Scientist: The target is tropinone reductase I from Pentapetalae, possibly just one domain of it: MAKDSTSSRGRWSLKGTTALVTGGTKGIGLAVVKELAALGATVYTCCRNQDQLNECLKEWKMKGFQVFGSVCDATSPAQREALINNVSSMFNAQLNILASSFNF

The starting design is a 68-residue minibinder: SILEEGRRDAPIALEVIARPFARFPGLPFTIEAREVEIGGRIYQRFVVRHEGRIVLEMLVFLMDAPNQ

In silico complex, binder last:
Amino acid sequence: MAKDSTSSRGRWSLKGTTALVTGGTKGIGLAVVKELAALGATVYTCCRNQDQLNECLKEWKMKGFQVFGSVCDATSPAQREALINNVSSMFNAQLNILASSFNF
Amino acid sequence: SILEEGRRDAPIALEVIARPFARFPGLPFTIEAREVEIGGRIYQRFVVRHEGRIVLEMLVFLMDAPNQ
């Protein structure tokens, strides 16, 4: 019954897992956010466009995903480091996954 | 590495890393996985490339480094 997906999903269940995905509102980053959140992870993401971020956050909330975000230029080393530190602090120094997406 | 069968102690397997790329059929990707130590913590580092360029880097925390 559901045991197969639960046992497989139990090893892949990311409930209680925290992640930061930079550039999570389009392309590869968006796909990563969706896959991690669907497995139960709490995901923090960023992009440079507030309207684009708000649209994504609204859609993710409607799907029941635990995704949060802020505007950040992740190509700026200072902004990237500040983001990582803030998110790590928010997650009580337990940032389990850090994903960086790049255009292709 | 031919296979990483039996490496089930990490929170994410290679197949989970590959799922996002199913949305881009016909594009060749390579996935490399390697353990790295950063700041006293050990991570599984996944690097996904397309045509030699990194398109995704993912660090997955495994454990604190042993005291030595």

Where do they meet?

Colleague: The binder's third strand pairs with the target's N96 to F102 stretch through backbone hydrogen bonds. Its first helix lies across target W12, L14 and the helical face from I28 to L39, and the following loop reaches target F104. All structures and binding outcomes here are predictions from a modelled interface, not measurements.

Scientist: With the start as our reference, what does I to F at position 54 do?

Colleague: The design ranks far worse. Both side chains contact target F102 from the third strand, so the contacts don't explain the drop. The larger ring may fit poorly there.

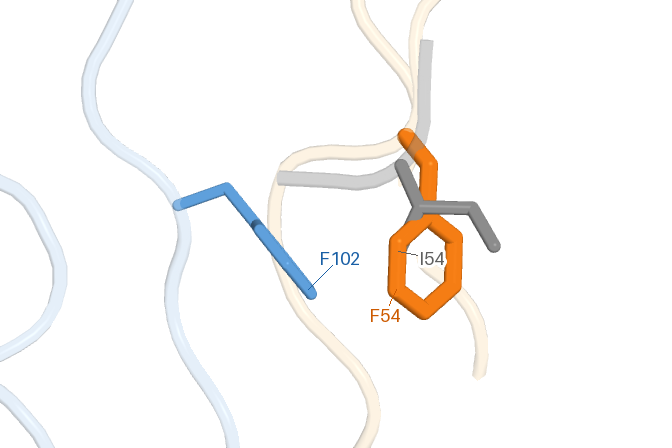
I to F at position 54 beside target F102, with the old side chain gray, the new one orange and target residues blue. Throughout, dashed lines are the polar contacts of just the one model drawn; the description keeps to bonds found in a majority of the models.

Scientist: And I to K at position 12, in the helix?

Colleague: Predicted binding is reduced. Binder I12 rests against target L14 and I97, whereas lysine touches target W12 instead. A charged side chain probably suits that hydrophobic pair less well.

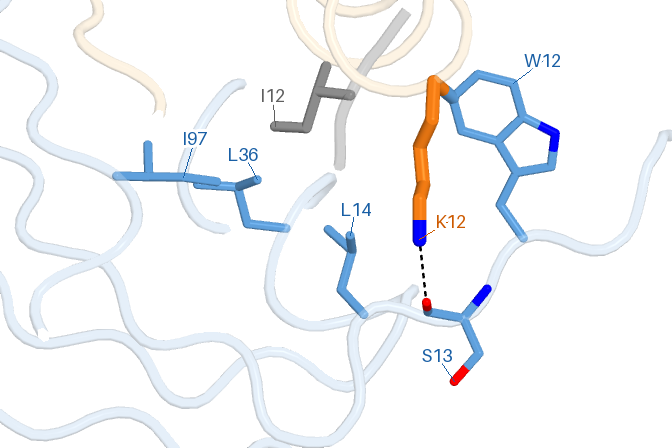
I to K at position 12, with target W12, L14 and I97.

Scientist: What about A to L at position 13, R to E at 23 and M to I at 58?

Colleague: That ranks far worse. L13 trades target W12 for I97, E23 leaves target A31, and I58 in the strand keeps target A99 but loses I97. The binder shifts, and its P20 loses target V32 and E35. No single change can be blamed.

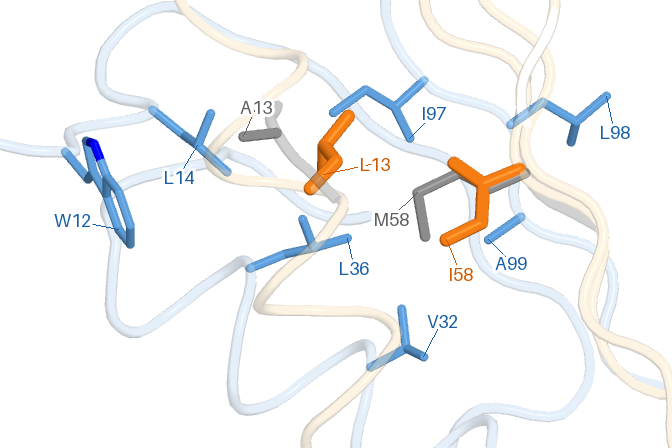
M to I at position 58 and A to L at 13, with target W12, I97 and A99.

Scientist: Suppose I to K at position 12 comes with A to G at 13 and R to A at 41?

Colleague: The combination is predicted to diminish binding. Lysine again exchanges target L14 and I97 for W12, glycine loses alanine's contact with target W12, and position 41 in the second strand no longer grazes target A93. The lysine alone also ranks worse, so it may be sufficient.

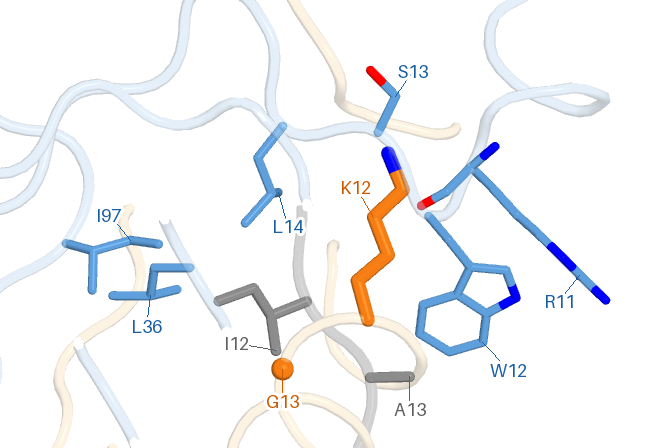
I to K at position 12 and A to G at 13, with target W12, L14 and I97.

Scientist: How does I to R at position 12 fare?

Colleague: It ranks worse. Arginine also leaves target L14 and I97 for W12, and binder F24 loses target I28. Both positive replacements suggest a preference for a hydrophobic side chain here.

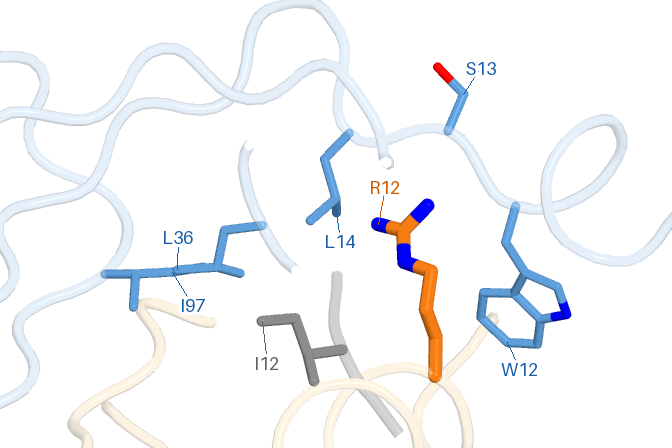
I to R at position 12, with target W12, L14 and I97.

Scientist: And R to D at position 8, E to N at 15 and R to K at 23, all in the helix?

Colleague: Predicted binding is essentially unchanged. Position 8 has no lasting contact either way, and N15 gives up only a light touch on target W12. K23 loses target A31 but also escapes the like charge of target K34, perhaps an even trade.

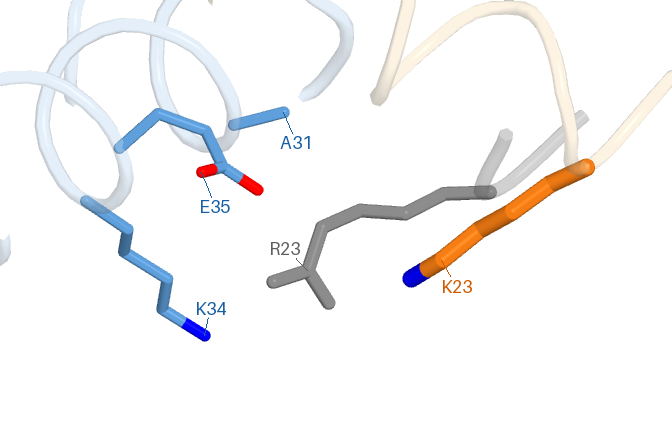
R to K at position 23, with target A31, K34 and E35.

Scientist: What about R to V at position 8, E to D at 15 and E to M at 57?

Colleague: This design ranks worse. V8 gains target T17, D15 stops brushing target W12, and M57 keeps the strand's backbone hydrogen bond to target S100. These contacts offer no clear cause.

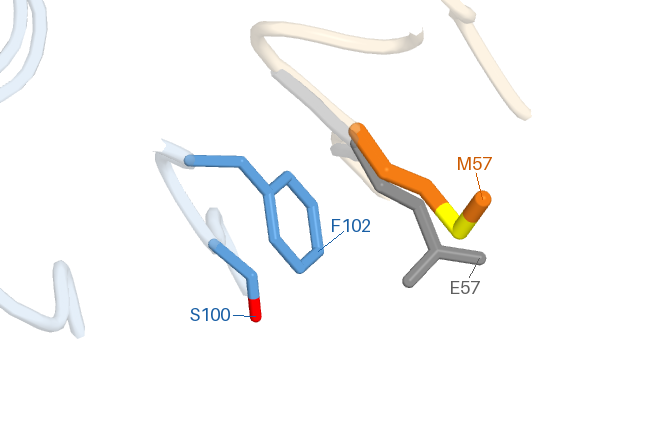
E to M at position 57, with target S100 and F102.

Scientist: Further along that strand, F to L at position 61?

Colleague: It ranks about the same. Leucine preserves both the packing and the backbone hydrogen bond with target N96, so the ring seems dispensable, although some helix contacts rearrange.

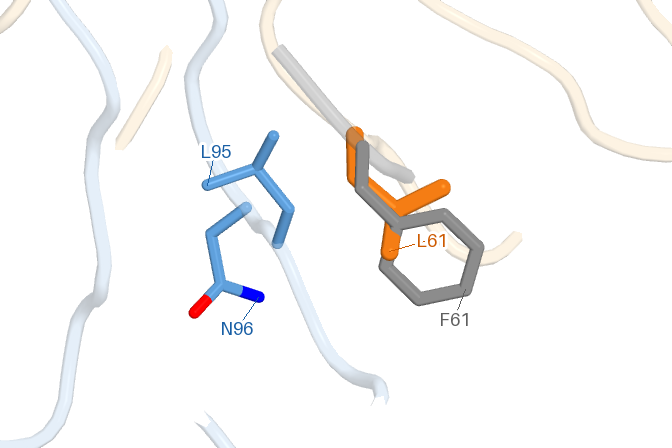
F to L at position 61, with target L95 and N96.

Scientist: In the loop, what does L to I at position 27 do?

Colleague: Predicted binding is improved, and this design becomes the reference. Both residues lie against target F104. Isoleucine branches closer to the backbone and may fit the ring better, but the contacts alone don't show why.

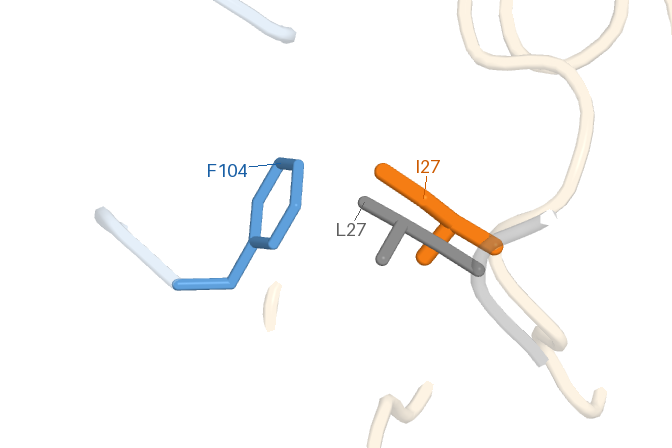
L to I at position 27, with target F104.

Scientist: On top of that, D to I at position 9, P to A at 20 and F to L at 21?

Colleague: Together they are predicted to boost binding, and all three join the reference. D9 has no stable partner, while I9 reaches target L14, T17, N96 and I97. A20 keeps target A31 and V32 but loses E35, and L21 still meets target I28. Binder R8 also gains a hydrogen bond to the backbone of target S13. Added hydrophobic packing and a helix relieved of a proline are both plausible reasons, though neither is isolated.

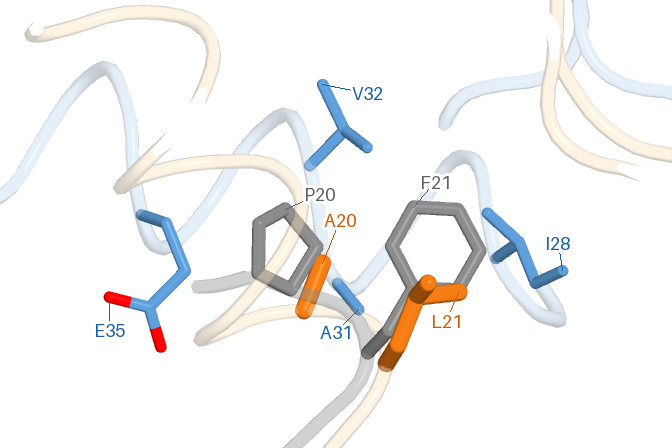
P to A at position 20 and F to L at 21, with target I28, A31, V32 and E35.

Scientist: From this reference, what about R to P at position 23?

Colleague: The ranking hardly moves. In the reference, R23 touches target A31 and forms a salt bridge with target E35, but sits near the positive target K34. Proline loses all of this, so attraction and repulsion may roughly cancel.

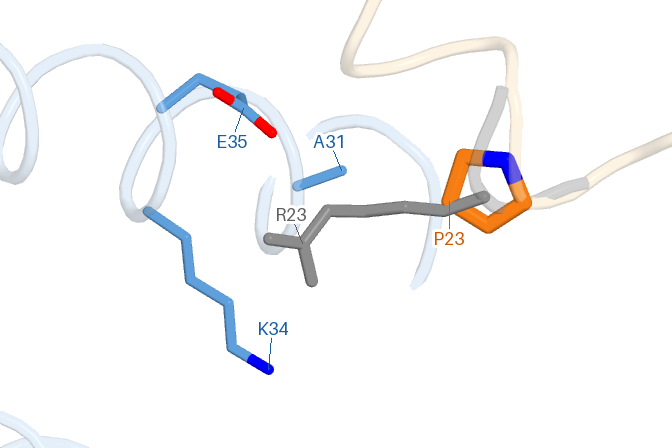
R to P at position 23, with target A31, K34 and E35.

Scientist: And R to K at position 19, R to D at 23 and F to V at 29?

Colleague: Predicted binding stays about level. K19 contacts target E35 as arginine does, D23 loses the salt bridge and only skims target A31 and K34, and V29 in the loop lets go of target I28 and F104. The lost contacts appear to be secondary.

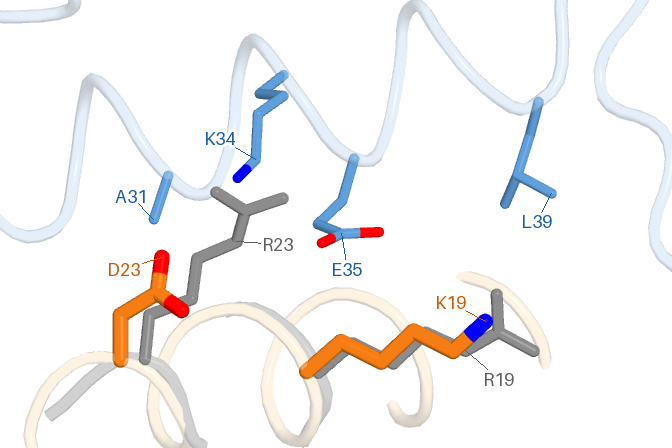
R to D at position 23 and R to K at 19, with target A31, K34 and E35.

Scientist: How about I to Y at position 9, L to V at 21 and R to H at 23?

Colleague: It ranks alongside the reference. Y9 retains target L14 and T17 but not N96 or I97, and the shorter V21 scarcely reaches target I28. H23 keeps target A31 and replaces the salt bridge to target E35 with a hydrogen bond. These helix positions seem accommodating.

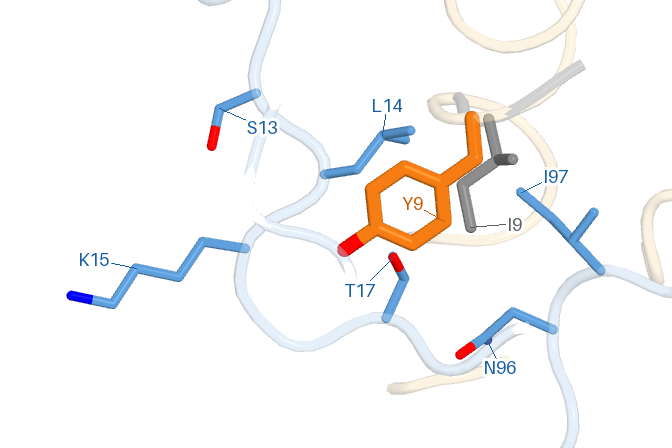
I to Y at position 9, with target L14, T17, N96 and I97.

Scientist: What does F to L at position 29 do by itself?

Colleague: Predicted binding is effectively unchanged. Leucine loses the ring's contacts with target I28 and F104, which binder F24 also covers, perhaps making F29 redundant.

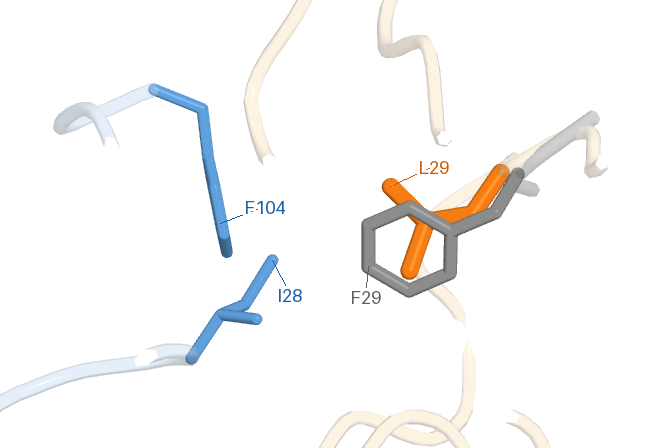
F to L at position 29, with target I28 and F104.

Scientist: And I to R at position 9?

Colleague: It ranks about the same. Arginine loses target L14 and I97 but stays against T17 and N96, adding a hydrogen bond to T17, while binder V60 picks up target I97. Those gains may compensate, so position 9 apparently need not be hydrophobic.

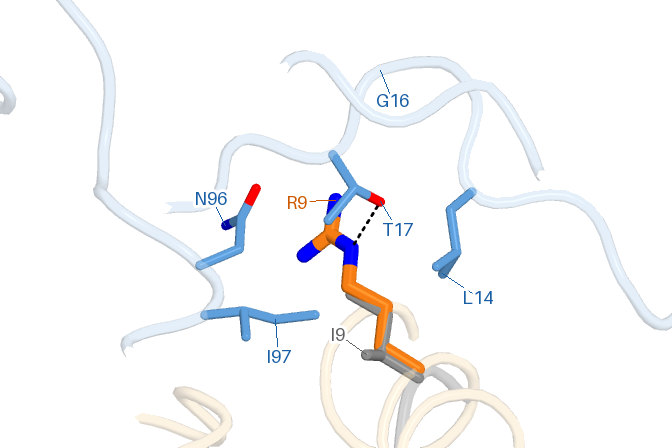
I to R at position 9, with target L14, T17, N96 and I97.

Scientist: What about E to F at position 15?

Colleague: There is no appreciable change in predicted binding. Both side chains lean on target W12 from the helix, and an aromatic partner for it seems to add little here.

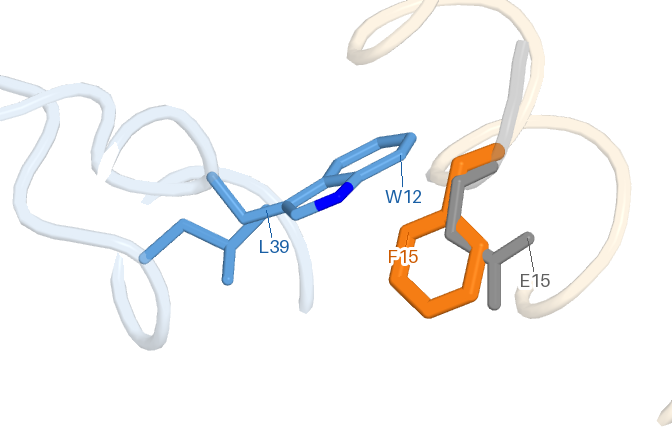
E to F at position 15, with target W12 and L39.

Scientist: And R to N at position 19, L to S at 56 and L to V at 59?

Colleague: Predicted binding is reduced. N19 still touches target E35. Binder L56 lies against target I28, V32 and S101; serine keeps I28 and hydrogen bonds to S101 and the S100 backbone, but loses V32. V59 holds its backbone bond to target L98 without packing against it. Thinner packing along the strand is a likely cause, though the changes aren't separated.

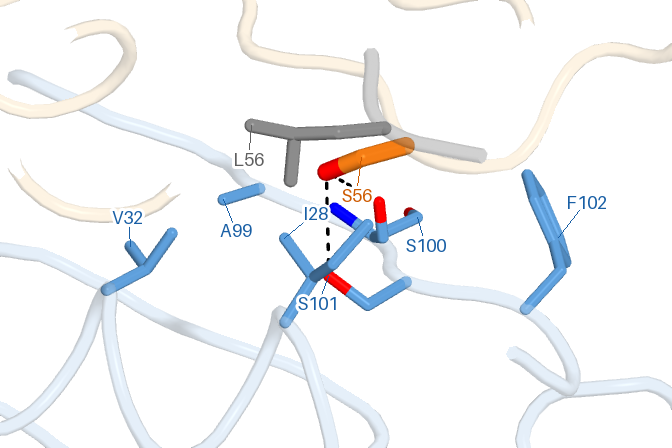
L to S at position 56, with target I28, V32, S100 and S101.

Scientist: How does L to H at position 56 fare?

Colleague: It ranks about level with the reference. Histidine makes the same hydrogen bonds as serine while still reaching both target I28 and V32. Polarity seems acceptable here when the side chain is large enough to maintain the packing.

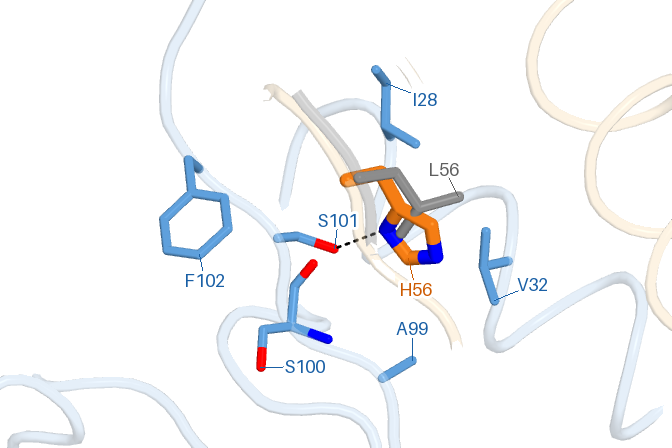
L to H at position 56, with target I28, V32, S100 and S101.

Scientist: And L to Q at position 59?

Colleague: Predicted binding is about unchanged. Glutamine keeps the backbone hydrogen bond to target L98 and drops the side-chain contact. That loss looks tolerable, which points tentatively to S56 as the problem in the earlier combination.

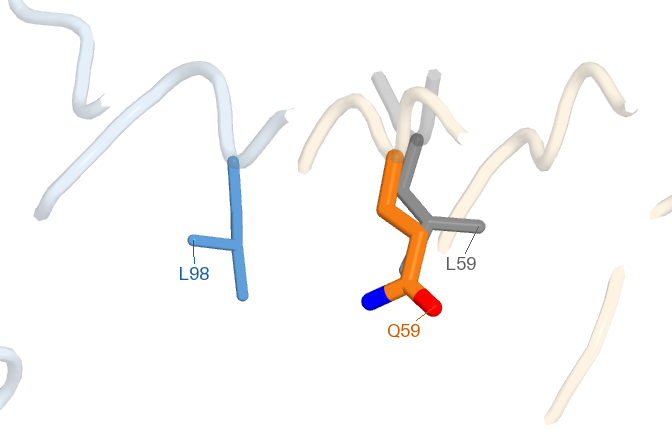
L to Q at position 59, with target L98.

Scientist: Which design ranks best overall?

Colleague: The one carrying L to I at position 27, D to I at 9, P to A at 20 and F to L at 21. It ranks far better than the start, and its interface is predicted with confidence: SILEEGRRIAPIALEVIARALARFPGIPFTIEAREVEIGGRIYQRFVVRHEGRIVLEMLVFLMDAPNQ

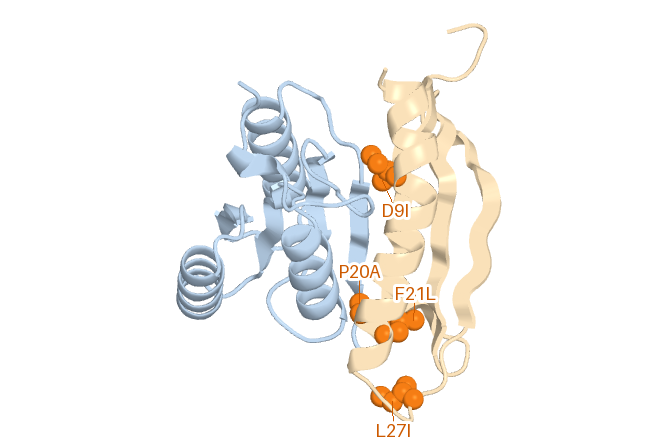
The final complex, with the target pale blue, the binder pale orange and side chains that differ from the start as orange spheres.

Scientist: So what does this target want from a binder?

Colleague: The predictions favor a strand paired to the target through the backbone of binder positions 55, 57, 59 and 61, with well-fitted side chains alongside. They favor isoleucine over phenylalanine at 54, beside target F102, and leucine or histidine at 56, spanning target I28 and V32. In the loop they prefer isoleucine to leucine at 27, against target F104.

In the helix, they favor hydrophobic isoleucine at 12, near target L14. A side chain at 9 that reaches target T17, alanine at 20 and leucine at 21 are supported as a group. Binder positions 23, 29, 59 and 61 tolerate different side chains, and 15 accepts phenylalanine. The predictions argue against a positive charge at 12 and phenylalanine at 54. Less certainly, since the evidence comes from combined changes, they also argue against shrinking 56 to serine or disturbing binder A13 and M58 together.